The target is an HTH cro/C1-type domain-containing protein from Bacteroidota. Its site combines hydrophobic helical surfaces with polar loops and several charged side chains. All structures and binding effects described here are computed, not measured.

Target sequence: MSTNVIKKNKTKQIRLDICSQFSRVCNMDDIDLFKKNLGKRIAQLREERGLTQPNLGALINKDFQSISRIENGHVNASGYILKQIADALKVSMNDLFDFDSTID

Starting minibinder, 87 residues: SSKNSIMNRIMFILANPEEIKPEDNIDVIKELVEQAKKLGIYKKEVKKLEKQLKKIEKLYKNKDDDLEEAFDEFLLLLLDYLKKLKQ

This is the structural model for those sequences.
């Protein structure tokens, strides 16, 4: 068995362990609510700056449909995309993620 | 609050670990670790995160094949830290 196949199997096992342990801390309903609350936070910050979804999309080279899906909680935006959003809205990542979550 | 923001950021990262690429997340986790240091609680766990982050940064600069495994180990350390924060 090649070194690359062994590394892939070990990484897959670690990722499965993470998913299993994380699900004991957060169920799927908690994750869905989290994504919706993150999207609402983005919409709030965008609206406070007088920006439309097309305006924000243009600032990060995305169409408004991409912004809409993120704000409605329909997609998992990458950390890179969220950093671009934070920069465009002139907030820190801590500010972006500073919202009330019911995932206690 | 700073604690809530850190928890939410860790939640975001851990929700879909299979879609997380190390090269896309190094700046994010670096800033997250700095915020965890500033929070000032569970310092033993934060020190483990710092050490693993430095390993990740070196592996990234060297384009080392071990980068993905080191990042996955960092994710396990993040989960341990999240468990402490939620206590």
């Amino acid at each position: 068995m090649s070194t690359n196949v062994i590394k892939k199997n070990k990484t897959k096992q670690i990722r499965l362990d993470i998913c299993s342990q994380f699900s004991r801390v957060c169920n799927m309903d908690d994750i869905d609510l989290f994504k919706k609350n993150l999207g609402k936070r983005i919409a709030q910050l965008r609206e406070e700056r007088g920006l439309t979804q097309p305006n924000l999309g243009a600032l990060i080279n995305k169409d408004f449909q991409s912004i809409s899906r993120i704000e409605n909680g329909h997609v998992n935006a990458s950390g890179y995309i969220l950093k671009q959003i934070a920069d465009a809205l002139k907030v820190s990542m801590n500010d972006l993620f500073d919202f009330d979550s019911t995932i206690d | 609050s700073s604690k809530n923001s850190i928890m939410n950021r860790i939640m975001f990262i851990l929700a879909n670990p299979e879609e997380i690429k190390p090269e896309d997340n190094i700046d994010v986790i670096k800033e997250l670790v700095e915020q965890a240091k500033k929070l000032g609680i569970y310092k033993k766990e934060v020190k483990k995160l710092e050490k693993q982050l430095k390993k990740i940064e070196k592996l990234y600069k060297n384009k080392d094949d071990d980068l993905e495994e080191a990042f996955d180990e960092f994710l396990l350390l993040l989960l341990d830290y999240l468990k402490k924060l939620k206590q």

Initially, the binder's first helix lies against target Phe22, Phe34 and Phe97, and its fourth follows target Ile14, Ile18 and Val25. Each mutant is built on the baseline, the best design so far, and mutations are always in the binder.

Let's talk about arginine 9 to glutamine, tyrosine 60 to phenylalanine and leucine 75 to isoleucine. Together they leave predicted binding about the same. Gln9 loses a hydrogen bond to target Asn94 but still touches Met93 and Phe97. Ile75 keeps target Ile18, and position 60 stays off the interface.

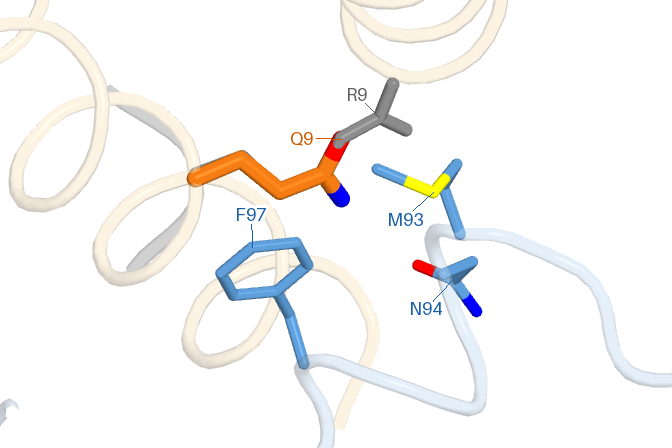
Arginine 9 (gray) to glutamine (orange), with target Met93, Asn94 and Phe97 (blue). Dashes in these pictures mark polar contacts in a single prediction; some don't hold up in repeat predictions, and the text doesn't count them.

In simulations, the mutant with asparagine 8 to tryptophan, aspartate 24 to tyrosine and glutamate 69 to glutamine binds far less favorably than the baseline. Asn8 hydrogen-bonds to the target backbone at Phe97 and Phe99, and the bulky tryptophan loses both bonds. Gln69 gives up a salt bridge to target Lys10, and Tyr24 finds no lasting partner, so the blame may be shared.

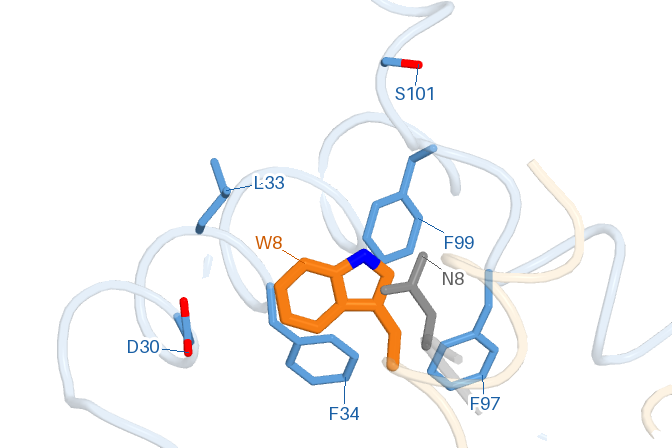
Asparagine 8 to tryptophan, with target Phe34, Phe97 and Phe99.

With asparagine 8 to phenylalanine and leucine 76 to methionine, the modelled design looks like a worse binder than the baseline. Phe8 touches target Phe34 and Phe99 but loses the same two bonds, suggesting that aromatic packing cannot replace them. Met76 trades target Ile14 for Asp17.

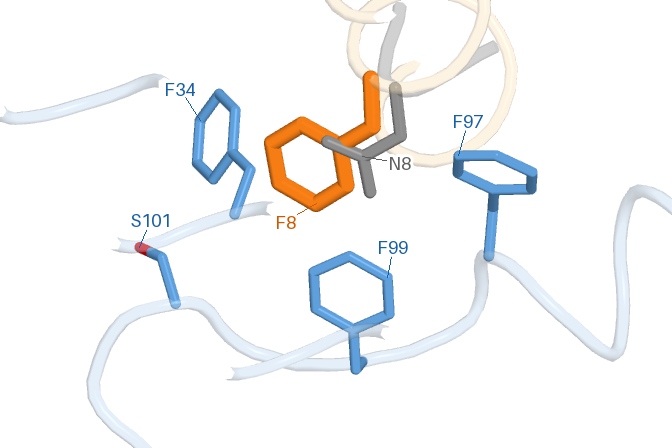
Asparagine 8 to phenylalanine, with target Phe34, Phe97 and Phe99.

Think of serine 5 to lysine, asparagine 8 to histidine and lysine 86 to glutamine as a predicted downgrade to binding. His8 keeps only the bond to target Phe97, perhaps because its ring imperfectly mimics an amide. Lys5 exchanges hydrogen bonds to target Asn94 for a salt bridge to Asp98, and Gln86 largely leaves target Val25.

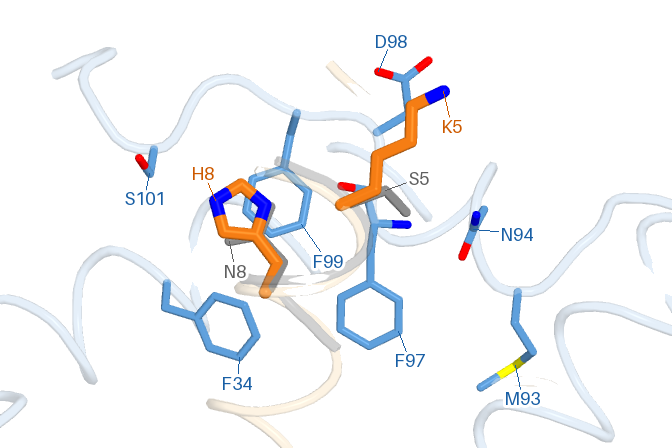
Asparagine 8 to histidine and serine 5 to lysine, with target Asn94, Phe97, Asp98 and Phe99.

It seems from the models that arginine 9 to threonine, alanine 15 to leucine and asparagine 16 to threonine leave binding about as strong as the baseline's. Leu15 reaches target Ile31 and Phe34, possibly offsetting lost hydrogen bonds to target Asn94 and Asn76. The starting design remains the baseline.

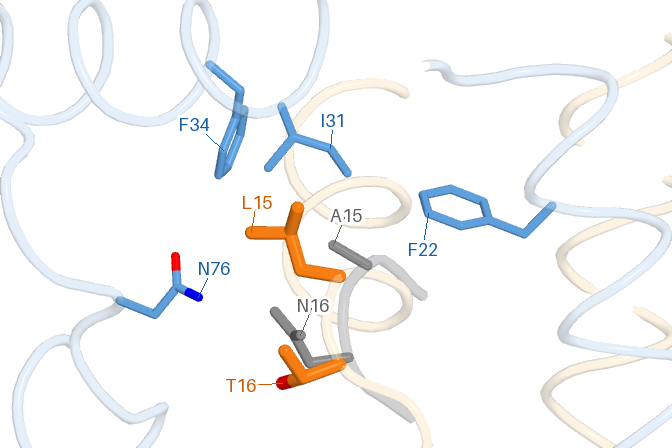
Alanine 15 to leucine and asparagine 16 to threonine, with target Phe22, Ile31, Phe34 and Asn76.

With arginine 9 to methionine, phenylalanine 12 to tyrosine and glutamine 35 to asparagine, predicted affinity goes up. Tyr12 keeps its ring against target Phe34, Leu82 and Phe97 and adds hydrogen bonds to the backbone of Ala77 and Gly79. Met9 rests on target Phe97, and Asn35 retains a bond to target Asn94. The new hydroxyl is a plausible cause, though not tested alone. All three mutations carry forward.

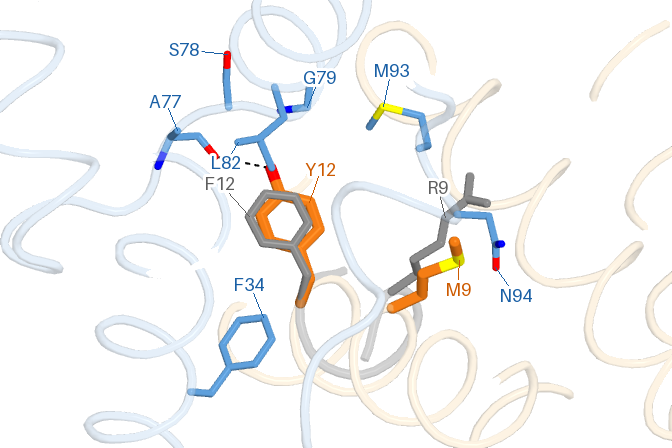
Phenylalanine 12 to tyrosine and arginine 9 to methionine, with target Phe34, Ala77, Gly79 and Asn94.

Let's talk about serine 5 to lysine and proline 17 to valine. The pair helps predicted binding, and both join the baseline. In the loop after the first helix, Val17 still touches target Ile18 and Cys19 and restores a backbone hydrogen bond to Arg15 seen in the starting design. Lys5 lies against target Asn94 and Asp98 without serine's hydrogen bonds. Either mutation could be responsible.

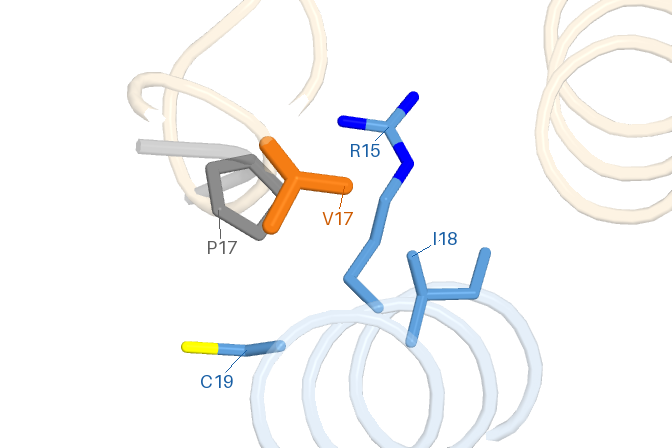
Proline 17 to valine, with target Arg15, Ile18 and Cys19.

In simulations, the mutant with isoleucine 6 to valine and glutamate 69 to aspartate binds about as favorably as the baseline and is not kept. Position 6 has no lasting target contact, and Asp69 gains a salt bridge to target Lys7 without evident benefit.

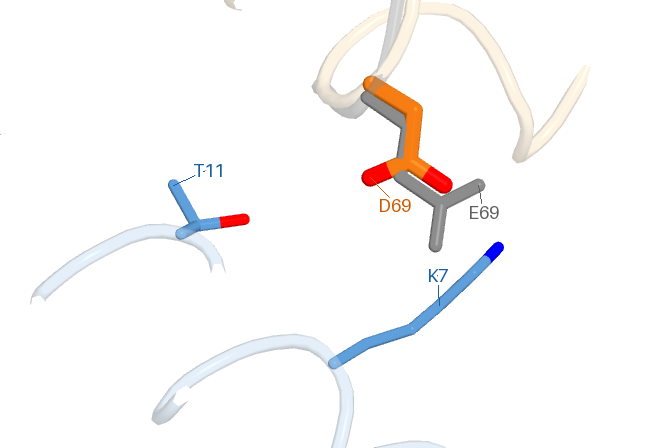
Glutamate 69 to aspartate, with target Lys7 and Thr11.

With leucine 77 to isoleucine and lysine 86 to methionine, the modelled binder looks neither better nor worse, so the baseline stands. Met86 keeps target Val25 and adds Ile103, while binder Leu82 loses Val25, perhaps an even trade. Position 77 remains off the interface.

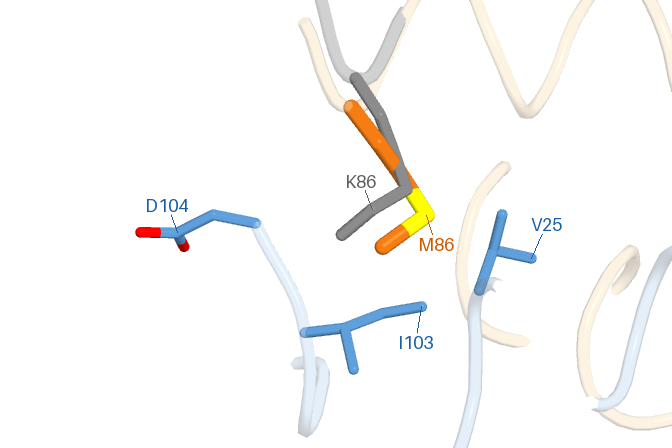
Lysine 86 to methionine, with target Val25, Ile103 and Asp104.

Think of isoleucine 20 to valine with lysine 86 to methionine as neutral for predicted binding. Val20 preserves a hydrogen bond to target Arg15, made through the binder's backbone. Met86 again reaches target Ile103, while binder Asn16 loses target Asn76. Neither mutation is kept.

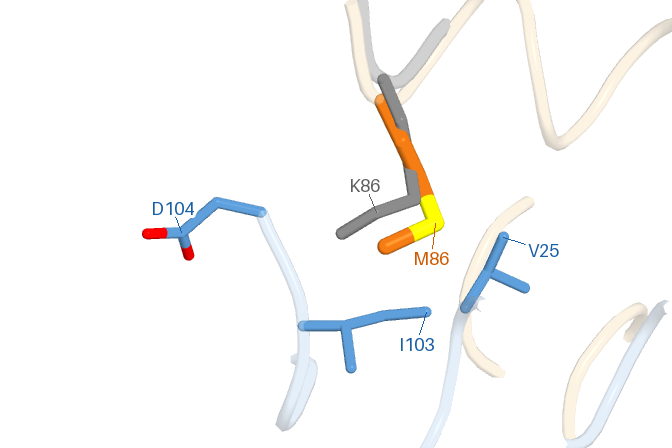
Lysine 86 to methionine, with target Val25, Ile103 and Asp104.

It seems from the models that the mutant with valine 17 to asparagine and glutamate 31 to aspartate binds less strongly than the baseline. Asn17 loses target Ile18, Cys19 and the bond to Arg15, probably because a polar amide suits that nonpolar patch poorly. Asp31 replaces packing against target Asn94 with a hydrogen bond to its backbone.

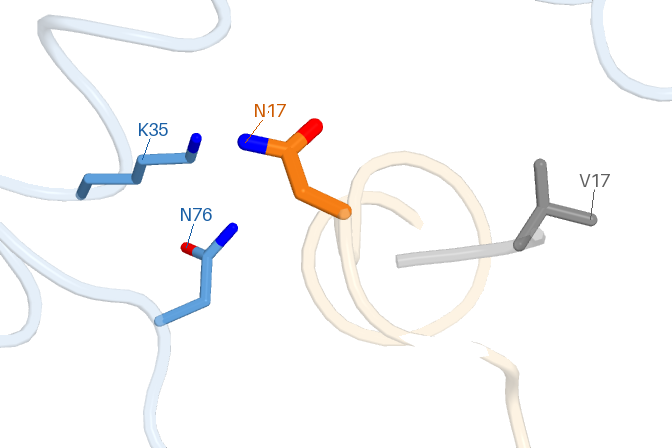
Valine 17 to asparagine, with the old binder laid onto the new pose, and target Lys35 and Asn76.

With tyrosine 12 to valine, asparagine 16 to tyrosine and aspartate 24 to isoleucine, predicted affinity goes down sharply. Val12 keeps the hydrophobic partners but has no hydroxyl for target Ala77 and Gly79. Tyr16 still bonds to target Asn76, and Ile24 gains a backbone bond to target Tyr80. Position 12 is therefore the likeliest cause, though binder Asp27 also loses its salt bridge to target Lys83.

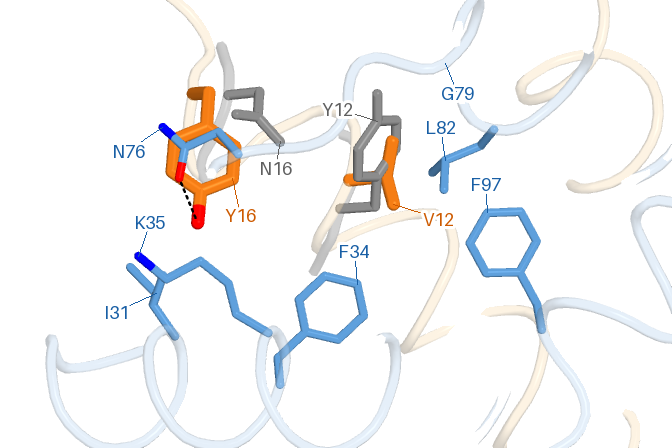
Tyrosine 12 to valine and asparagine 16 to tyrosine, with target Phe34, Asn76, Gly79 and Phe97.

Let's talk about isoleucine 56 to valine and glutamate 69 to aspartate. They make little difference to predicted binding and are not kept. Val56 is off the interface, and Asp69 only grazes target Lys7 and Thr11. Binder Tyr12 loses its bond to target Ala77 but holds Gly79, which may suffice.

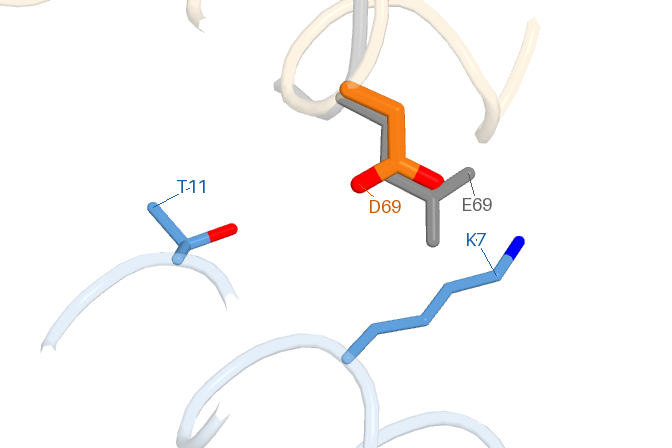
Glutamate 69 to aspartate, with target Lys7 and Thr11.

In simulations, the mutant with isoleucine 20 to valine and glutamate 69 to aspartate binds about as favorably as the baseline, which stays. Both side chains shorten without changing character. Val20 keeps its backbone bond to target Arg15, and Asp69 merely brushes target Thr11.

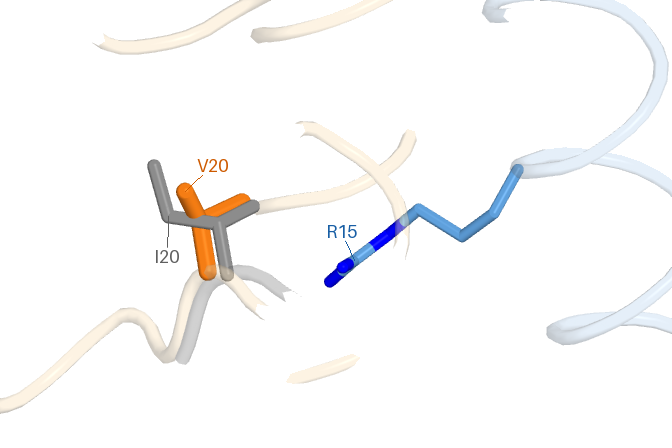
Isoleucine 20 to valine, with target Arg15.

With glutamate 18 to methionine, isoleucine 20 to valine and glutamate 69 to aspartate, the modelled binder looks neither better nor worse than the baseline and is set aside. Only Met18 distinguishes it from the previous mutant, so that residue's new packing against target Arg15 and Leu16 apparently adds little.

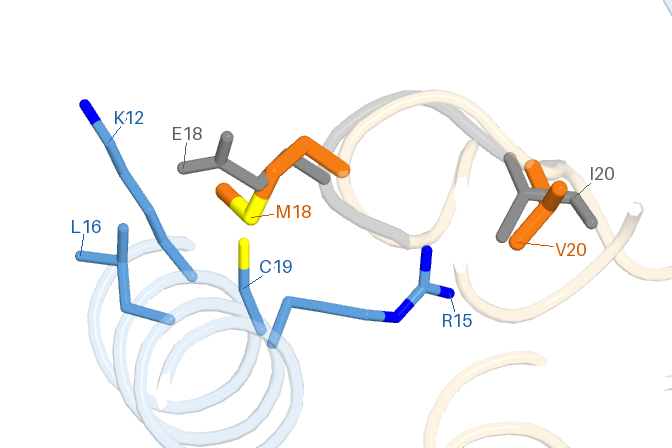
Glutamate 18 to methionine and isoleucine 20 to valine, with target Arg15, Leu16 and Cys19.

Think of asparagine 4 to threonine, tyrosine 12 to valine and asparagine 16 to threonine as a predicted downgrade to binding. Val12 again forfeits the bonds to target Ala77 and Gly79, and the salt bridge to target Lys83 again disappears. This supports a role for tyrosine, although the threonines also lose hydrogen bonds to target Ser101 and Asn76.

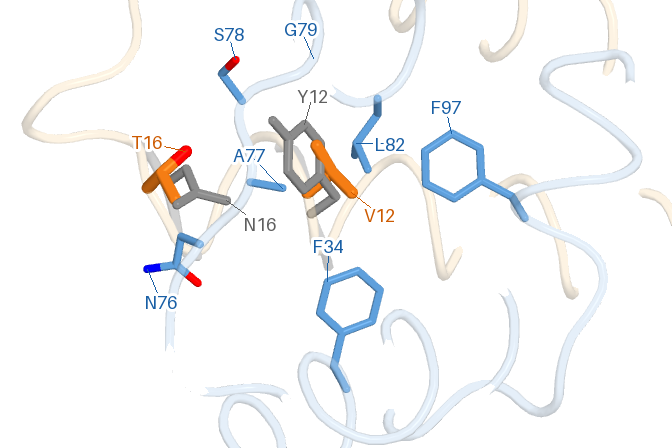
Tyrosine 12 to valine and asparagine 16 to threonine, with target Asn76, Ala77, Gly79 and Phe97.

It seems from the models that isoleucine 20 to valine, isoleucine 56 to valine and leucine 82 to alanine leave binding about as strong, and the baseline stays. The valines behave as before, while Ala82 no longer reaches target Phe22 and Val25. That packing may be dispensable, or binder Ile10 may compensate through its new contact with Phe22.

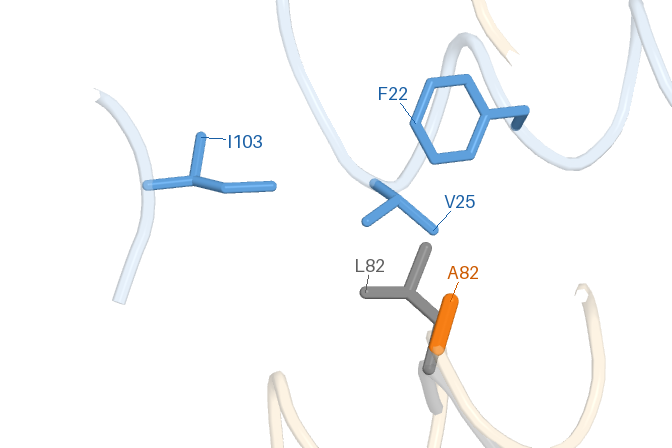
Leucine 82 to alanine, with target Phe22, Val25 and Ile103.

With leucine 14 to glutamine, asparagine 25 to aspartate and glutamate 68 to proline, predicted affinity goes down. Gln14 puts a polar amide among target Phe22, Cys26 and Ile31, where shedding water is probably costly. Pro68 removes a salt bridge to target Arg15 and may disturb the binder's fourth helix. Position 25 only skims target Gly79 in either form.

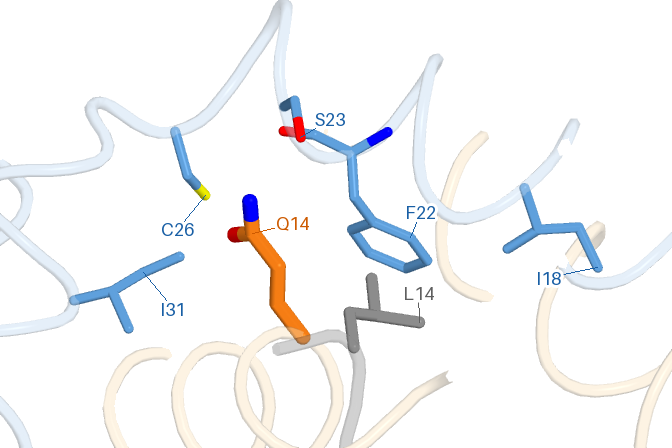
Leucine 14 to glutamine, with target Phe22, Cys26 and Ile31.

The best design carries serine 5 to lysine, arginine 9 to methionine, phenylalanine 12 to tyrosine, proline 17 to valine and glutamine 35 to asparagine. It is predicted to bind far better than the start, with a confidently modelled interface.

Final sequence: SSKNKIMNMIMYILANVEEIKPEDNIDVIKELVENAKKLGIYKKEVKKLEKQLKKIEKLYKNKDDDLEEAFDEFLLLLLDYLKKLKQ

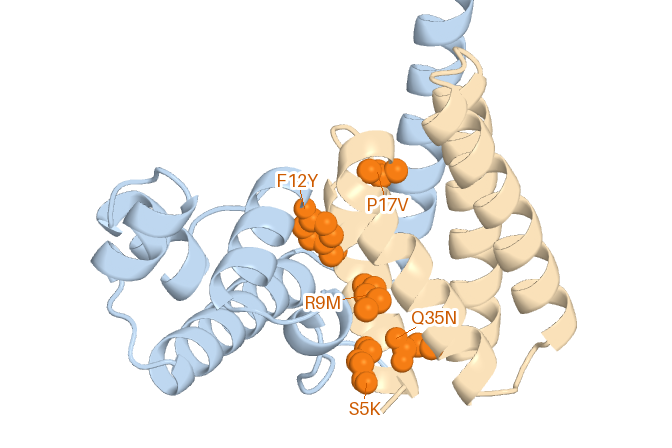
The final complex, with the target pale blue, the binder pale orange and mutated side chains as orange spheres.

The predictions favor a first helix that combines hydrophobic packing with hydrogen bonds to the target's backbone: asparagine at 8 for target Phe97 and Phe99, and tyrosine at 12 for target Ala77 and Gly79. They also favor nonpolar side chains at 14, against target Phe22, and at 17, against target Ile18 and Cys19. The favored design holds target Arg15 with its loop backbone and with acidic residues at 68 and 72. Because mutations come in groups, these assignments are inferences.

Binder positions 9, 20 and 82 appear to tolerate some change, while extra packing at 18 or 86 brings no predicted gain. The choices to avoid are aromatic rings at 8, valine at 12, polar amides at 14 or 17, and possibly proline at 68.